Target: DUF1902 domain-containing protein, from Sphingomonadaceae.

Target sequence: MRESFELKVHLDRDEDTGRWFVSSSDIPGLWLEADNPVALMERIASAAPELIELNLDEIVESCRARQDGVRVKEWKPTARPSIRPVFDSPLELAYV

Starting nanobody (VHH), numbered sequentially along the chain: EVQLVESGGGLVQAGGSLRLSCVASGITSDYHSLAWYRQPPGNERDWVATIVRKNINYADSVKGRFTVSRDNAKNTLYLQMNSLEPEDTATYYCWDENDVIWGQGTLVTVSS

Here is the predicted structure of the unmutated complex.
Amino acid sequence: MRESFELKVHLDRDEDTGRWFVSSSDIPGLWLEADNPVALMERIASAAPELIELNLDEIVESCRARQDGVRVKEWKPTARPSIRPVFDSPLELAYV
Amino acid sequence: EVQLVESGGGLVQAGGSLRLSCVASGITSDYHSLAWYRQPPGNERDWVATIVRKNINYADSVKGRFTVSRDNAKNTLYLQMNSLEPEDTATYYCWDENDVIWGQGTLVTVSS
Repeated sequence: MRESFELKVHLDRDEDTGRWFVSSSDIPGLWLEADNPVALMERIASAAPELIELNLDEIVESCRARQDGVRVKEWKPTARPSIRPVFDSPLELAYV
Repeated sequence: EVQLVESGGGLVQAGGSLRLSCVASGITSDYHSLAWYRQPPGNERDWVATIVRKNINYADSVKGRFTVSRDNAKNTLYLQMNSLEPEDTATYYCWDENDVIWGQGTLVTVSS
């Protein structure tokens, strides 16, 4: 199977607490927070399968509406969707 | 182990208000992402709102009418529902997103 559709999940950092959170998501209802982005991605991976199943019709319709000018009435997810994390804040790394 | 118990459902007239409660036990030192879902009769479960720490997100269909709040001392999540419409009739579920655990649900019926 060549393609799965891609779901973006935006990760951002709360300046007041330093915690990382989901700021927006292609998966309805996916709102999580954690101490660091690795922990956040683990929580996303744990919760996302159920959320995708609960909201699959809405997700598929939203993905159709967002396709780049290509309208495919037969576009159907034949493979498991993939998640693309998008970092809206830089990671703080020690470069010593 | 996390357990969620909803309460506060009942019959209410259109235009009325109702407050649902979800008592969450077993949540330890970390905050959890808690959500309200609803399942209208004969339909699938729909996302209503989610709270994690200070961030609250609502579905467009309820924004401005429903308010989520939390009482940390009681480990209780609330859903204040105002300006209720017959289309809000559903079983309302509390959900712990971190543990993937559902409550038993509480029925809300909005009469016209």

The structures and binding effects described here are all computed, none measured, and whether any of these designs really binds is unknown.

## Trial 1: Y31→D

Y31, in CDR1 of the binder, lay against the target's R19 and E33. The mutation replaced a large aromatic ring with a small, negatively charged side chain.

The variant was computed to be favorable and became the parent. D31 formed salt bridges with target R19 and R43, and the binder's N55 gained an H-bond to target E33. A likely reason is the charge match between an acid and two arginines.

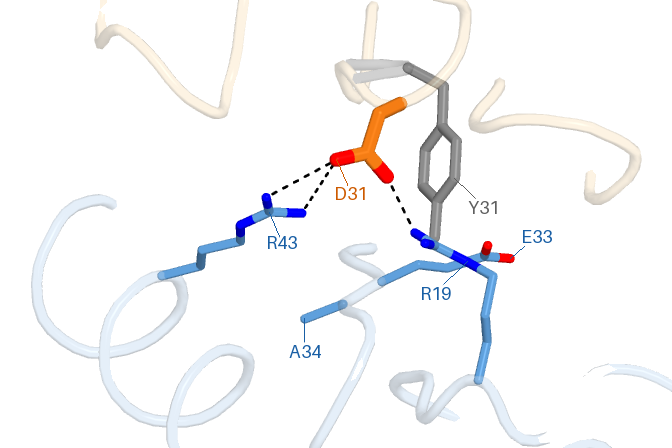
Y31→D beside target R19, E33, A34 and R43, with the old side chain in gray, the new one in orange and the target's residues in blue. Here and below, any dashes link polar atoms that lie close in one sampled model; the description keeps to bonds found in a majority of the models.

## Trial 2: D31→Y + K54→R + E97→M

This variant restored the tyrosine at 31, swapped one basic residue for another at 54 in CDR2, and replaced E97 in CDR3. In the parent, D31 bridged target R19 and R43, and K54 had no steady contact. E97 H-bonded to the backbone of target W31 and touched L32 and L51.

It was much less likely to bind, by the model, so the parent stayed. The new side chains could not be placed reliably. Two acids were lost at once, which may have mattered, but the trial cannot divide the blame.

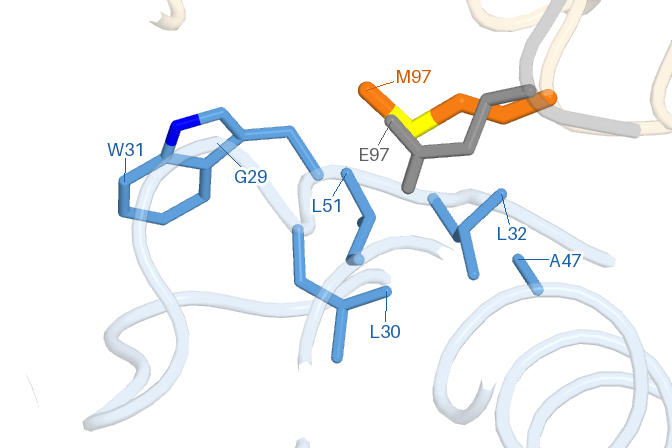
E97→M, one of the three mutations, near target G29, L30, W31, L32, A47 and L51.

## Trial 3: D31→N

Here D31 was changed alone. Asparagine is nearly the same size as aspartate and still polar, but carries no charge. The residue being replaced held the salt bridges to target R19 and R43.

The variant was inferior by the score, and D31 was kept. The model gave no dependable position for N31. Because size barely changed, the missing negative charge is the likeliest reason.

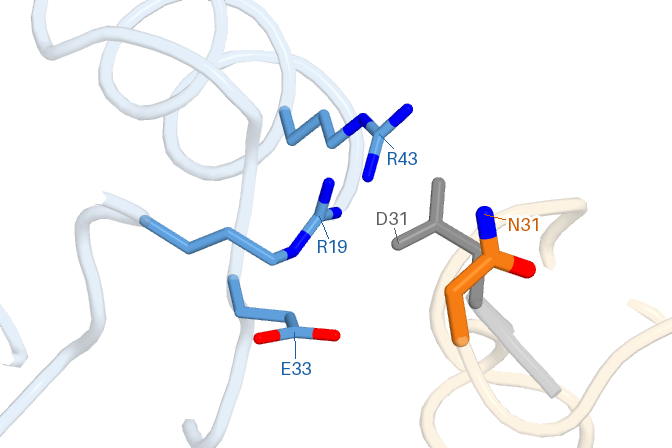
D31→N near target R19, E33 and R43.

## Trial 4: I56→L + N57→H

Both mutations sat in CDR2. I56 had no steady contact with the target, while N57 rested against target W31. Leucine kept the greasy character at 56, and histidine brought an aromatic ring to 57.

The pair was computed to be favorable and was carried forward. H57 still lay against W31 and L56 still touched nothing steadily, while the binder's R53 lost its contact and salt bridge with target E33. These contacts do not explain the gain, and neither mutation can be credited alone.

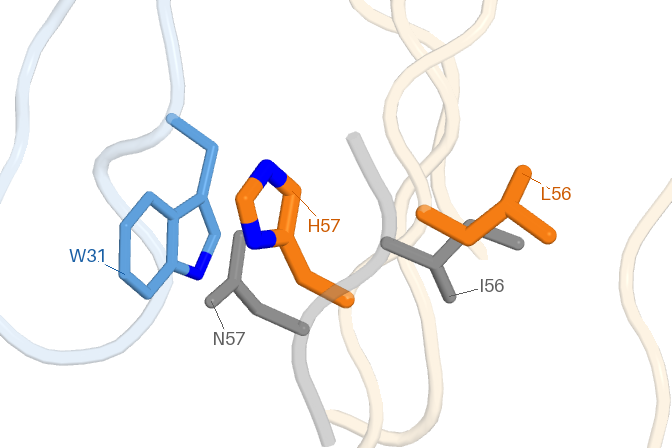
N57→H and I56→L near target W31.

## Trial 5: S33→D + V52→I + R53→K

S33, in CDR1, H-bonded through its side chain to the backbone of target W31. V52 touched target E33, and R53 lay against target R19 despite their like charges. The variant put an acid at 33, a slightly larger aliphatic at 52 and another basic residue at 53.

By the model, it was far less likely to bind than the parent, which remained in place. None of the three new side chains had a trustworthy pose, so the cause stays open.

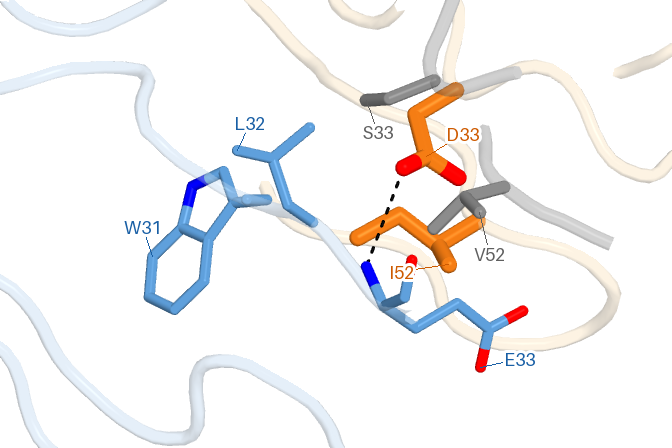
S33→D and V52→I near target W31, L32 and E33.

## Trial 6: D31→F + S33→E + V100→A

This variant exchanged the acid at 31 for an aromatic, lengthened and charged position 33, and trimmed V100 in CDR3. The old residues supplied, in turn, the salt bridges to target R19 and R43, the H-bond to the W31 backbone, and packing against target E50.

The result was computed to be strongly unfavorable, and the parent was unchanged. The new side chains were not placed with confidence. Phenylalanine cannot replace the charge of D31, a plausible part of the loss but not an isolated one.

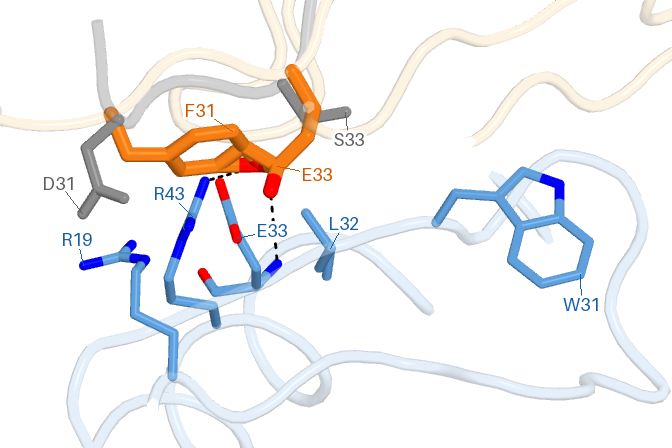
S33→E and D31→F near target R19, W31, L32, E33 and R43.

## Trial 7: S33→Q + V52→Y + H57→Y

All three mutations added bulk. S33 held the H-bond to the W31 backbone, V52 touched target E33, and H57 lay against target W31.

The variant was greatly inferior by the score and was dropped. No new side chain had a reliable position. Crowding around W31 is possible, but the model shows no contacts that would confirm it.

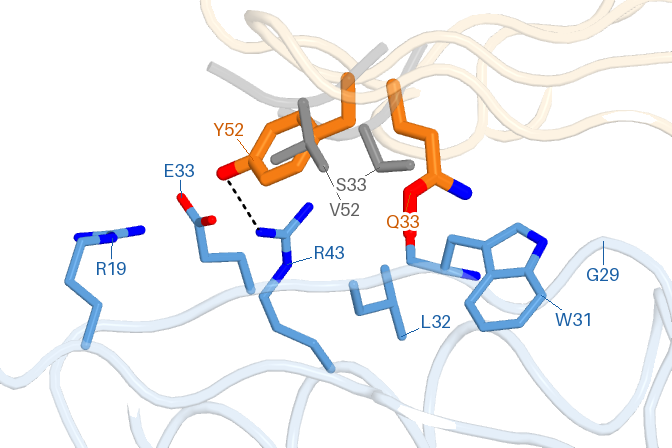
V52→Y and S33→Q near target R19, G29, W31, L32, E33 and R43.

## Trial 8: N55→R

N55, in CDR2, made an H-bond to target E33. Arginine is longer and positively charged.

Alone, this mutation was computed to be favorable, and the variant became the new parent. R55 formed salt bridges with target D14 and E33 and lay against F21. The binder's E44 was no longer close to the like-charged D57 of the target, and E97 lost its contact with L51. The likely reason for the gain is a positive charge long enough to reach two acids.

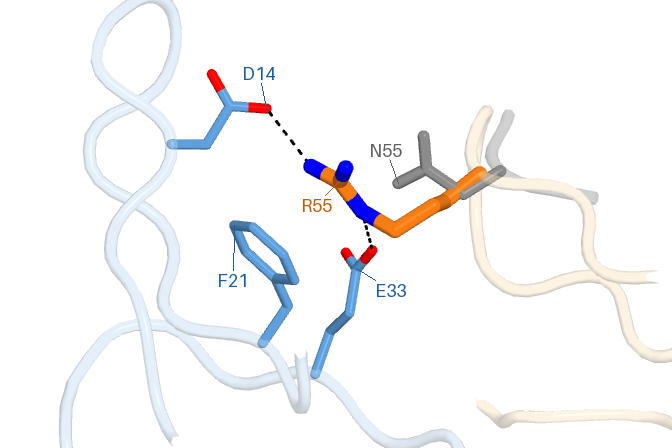
N55→R near target D14, F21 and E33.

## Trial 9: D31→Q + T50→I + R53→S

In the new parent, D31 bridged target R43, T50 in CDR2 lay against target W31, and R53 still sat against R19. The variant removed the charges at 31 and 53 and made position 50 fully greasy.

It was far less likely to bind, by the model, and was not kept. Q31 touched R19 but lost the salt bridge, I50 reached G29 as well as W31, and S53 only grazed E33. The binder's Y37 and R45 also lost target L54. The missing acid at 31 may have contributed.

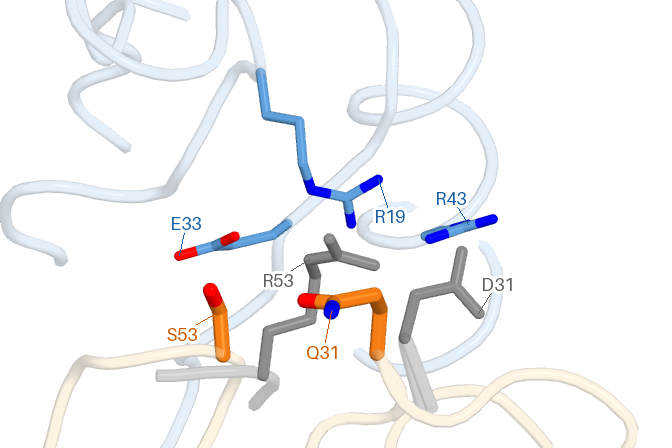
D31→Q and R53→S near target R19, E33 and R43.

## Trial 10: D31→Y + R53→G + E97→Q

D31 again gave up its bridge to target R43, R53 its place beside R19, and E97 its negative charge. E97 had H-bonded to the W31 backbone and touched L30 and L32.

The variant was computed to be unfavorable, leaving the parent as it was. Q97 actually gained contacts, with H-bonds to the backbones of G29 and W31 and packing on L30, L32, A47 and L51. Y31 touched R19 without a salt bridge. More contacts at 97 did not rescue the set, perhaps because the charge at 31 was gone.

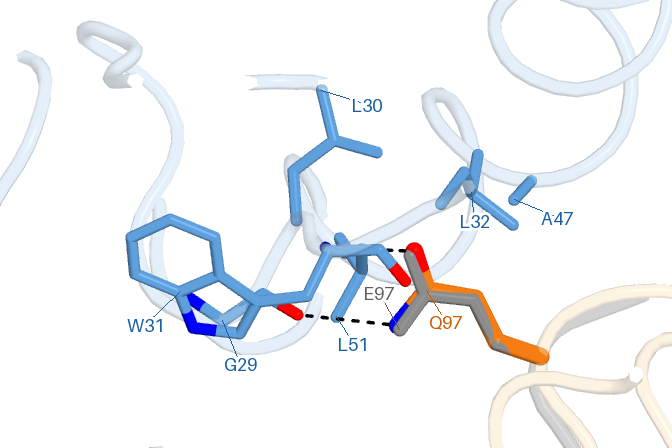
E97→Q near target G29, L30, W31, L32, A47 and L51.

## Trial 11: V52→Y

V52, a compact aliphatic in CDR2, rested against target E33. Tyrosine is much larger and adds a hydroxyl.

On its own, this mutation was inferior by the score, and V52 stayed. Y52 touched L32 and E33 and H-bonded to R43 and to the backbone of E33. The richer contacts do not explain the loss; a cost of fitting the larger ring is one possibility.

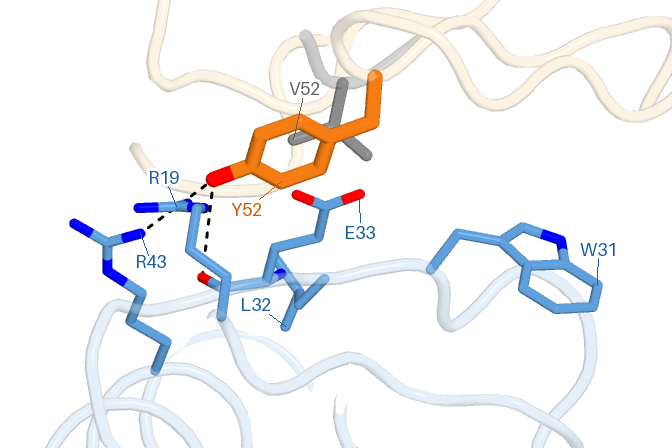
V52→Y near target R19, W31, L32, E33 and R43.

## Trial 12: T50→V

T50 lay against target W31. Valine has nearly the same shape but lacks the hydroxyl.

The variant was less likely to bind, by the model, and T50 was retained. V50 still met W31, but the binder's Y37 and R45 lost target L54, and E97 lost L30. The local contact does not account for the result; the loosened contacts elsewhere may.

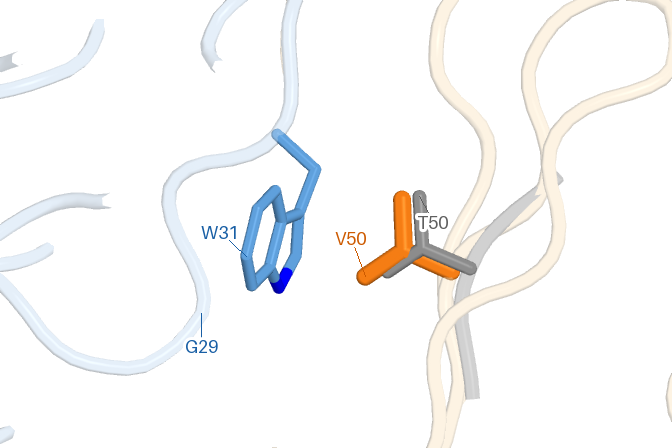
T50→V near target G29 and W31.

## Trial 13: E97→I

E97 touched target L30 and L32 and H-bonded to the W31 backbone. Isoleucine offered a greasy side chain to a partly greasy surface, but no polar group.

This proved unfavorable in the computation, so the parent kept E97. I97 made only faint contact with G29, W31, L32, A47 and L51. Losing the H-bond is the likely reason, since a purely hydrocarbon side chain cannot make one.

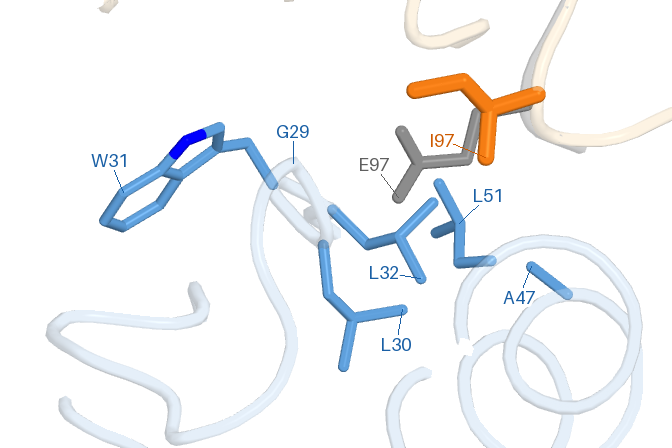
E97→I near target G29, L30, W31, L32, A47 and L51.

## Trial 14: T50→R

The same threonine, resting against target W31, was now replaced by a long, positively charged residue.

The variant was far inferior by the score and went no further. R50 still lay against W31, but the binder's R45 lost L54, W47 lost G29 and W95 lost L51. Arginine's added bulk probably disturbed its surroundings.

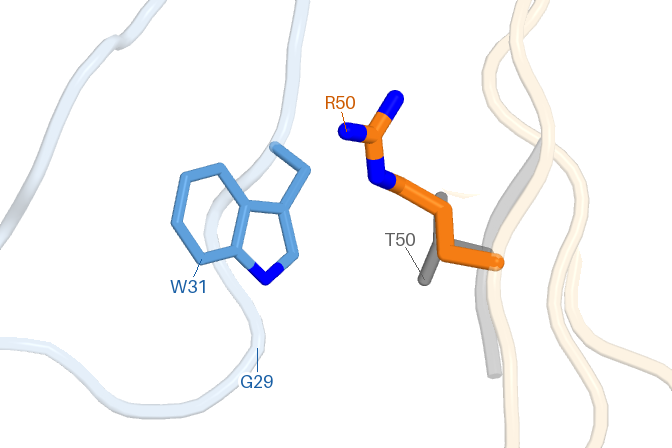
T50→R near target G29 and W31.

## Trial 15: R55→N + E97→M

R55 bridged target D14 and E33, and E97 H-bonded to the W31 backbone. Both charged side chains became neutral.

Together the mutations were computed to be highly unfavorable, and neither was adopted. N55 kept only an H-bond to E33, while M97 packed against L30, L32, A47 and L51 without the backbone H-bond. Greasy contact apparently did not offset the lost polar links.

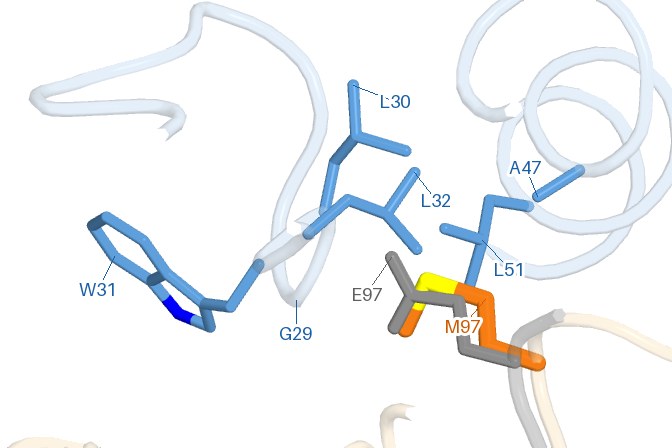
E97→M near target G29, L30, W31, L32, A47 and L51.

## Trial 16: S33→G + R53→Y + W95→Y

S33 supplied the H-bond to the W31 backbone, R53 sat by target R19, and W95 in CDR3 lay against E50 and L51. The variant removed one side chain, neutralized another and shrank the tryptophan.

The model made it less likely to bind, and the parent held. G33 barely met W31, Y53 stayed on R19, and Y95 kept L51 but lost E50. Glycine has no side chain for the former H-bond, a probable but unisolated cost.

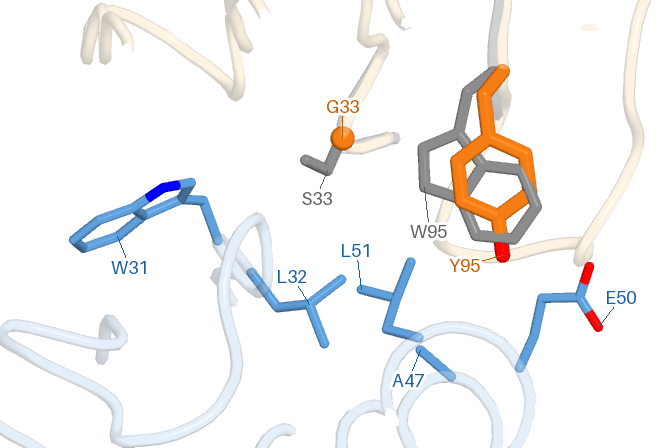
W95→Y and S33→G near target W31, L32, A47, E50 and L51.

## Trial 17: V52→I + V100→A

V52 touched target E33, and V100 lay against E50. One side chain grew slightly while the other shrank.

The pair was inferior by the score and was set aside. I52 added contact with L32, whereas A100 hardly reached E50 and the binder's R45 lost L54. Reduced packing at 100 may have weighed against the pair.

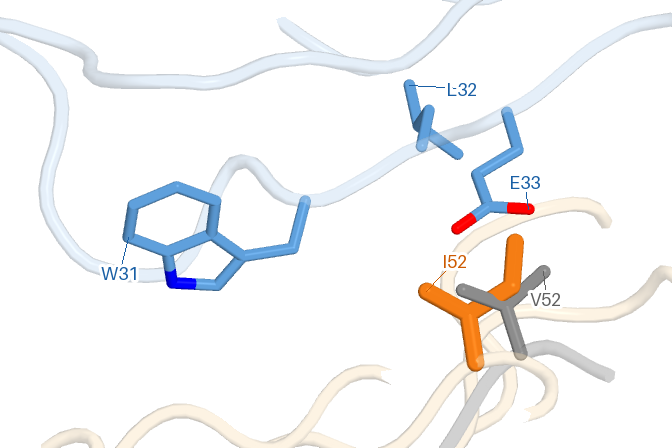
V52→I near target W31, L32 and E33.

## Trial 18: S29→D + R53→G + D99→R

S29 in CDR1 and D99 in CDR3 had no steady target contacts; R53 lay beside the like-charged R19. The variant added an acid at 29, removed the side chain at 53 and reversed the charge at 99.

It was computed to be favorable and replaced the parent. D29 and R99 still made no steady contact, and G53 just brushed E33. The binder's V52 regained W31, and E97 gained A47. Relief of the repulsion near R19 is plausible, but the three effects cannot be separated.

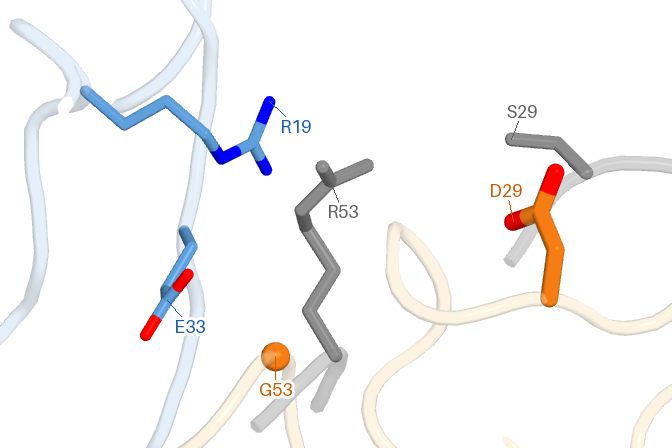
R53→G and S29→D near target R19 and E33.

## Trial 19: G53→H + H57→V + E97→D

G53 barely met target E33, H57 lay against W31, and E97 combined its W31 backbone H-bond with contacts to L30, L32 and A47. Aspartate kept the charge at 97 on a shorter side chain.

The variant was much less likely to bind, by the model, and the parent was retained. D97 bridged R43 but lost the backbone H-bond, while D31 lost its own bridge to R43 and K54 lost D14. Aspartate's shorter reach may explain the missing H-bond.

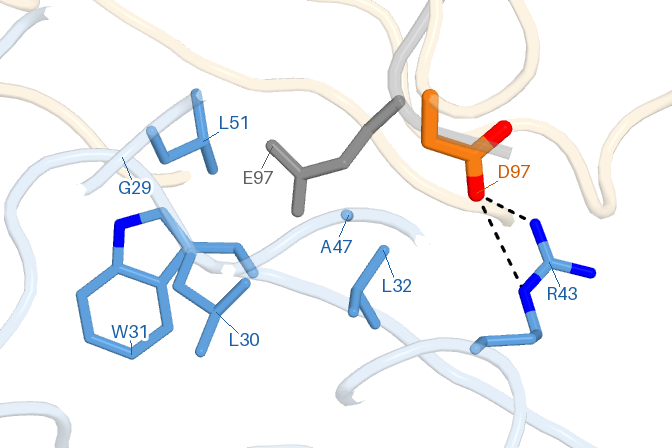
E97→D near target G29, L30, W31, L32, R43, A47 and L51.

## Final design

The trial 18 variant was the best overall, and was computed to be far superior to the starting design.

Final sequence: EVQLVESGGGLVQAGGSLRLSCVASGITDDDHSLAWYRQPPGNERDWVATIVGKRLHYADSVKGRFTVSRDNAKNTLYLQMNSLEPEDTATYYCWDENRVIWGQGTLVTVSS

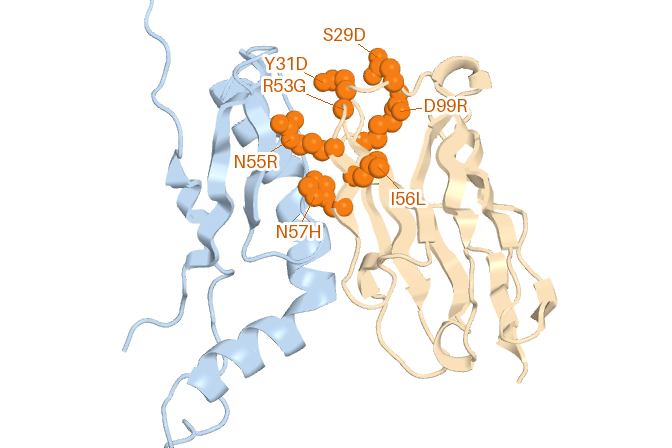
The whole final complex, with the target in pale blue, the binder in pale orange and the side chains that differ from the start as orange spheres.

## What this target favors

The predictions favor a negative charge at binder position 31, facing target R19 and R43. Asparagine lost on its own, and every other replacement lost in company. At 55, they favor a long, positive side chain that reaches D14 and E33.

Around target W31, a small hydroxyl residue suits 33, though its replacements were never tested alone. Threonine is favored at 50: both valine and arginine lost singly. Valine is favored at 52, where tyrosine lost despite making more contacts. Histidine at 57 belongs to the best design, but its own share is unknown.

At 97, glutamate joins a backbone H-bond to contact with greasy residues. Isoleucine lost alone; methionine, glutamine and aspartate lost only within combinations. W95 and V100 pack near E50, and trimming them appeared only in losing sets. Glycine at 53 is a tentative choice, since it featured in both a winning and a losing combination.

The predictions advise against giving up the charges at 31 and 55, adding bulk at 50 or 52, or trading the polar link at 97 for grease. A longer list of contacts did not guarantee a better predicted binder.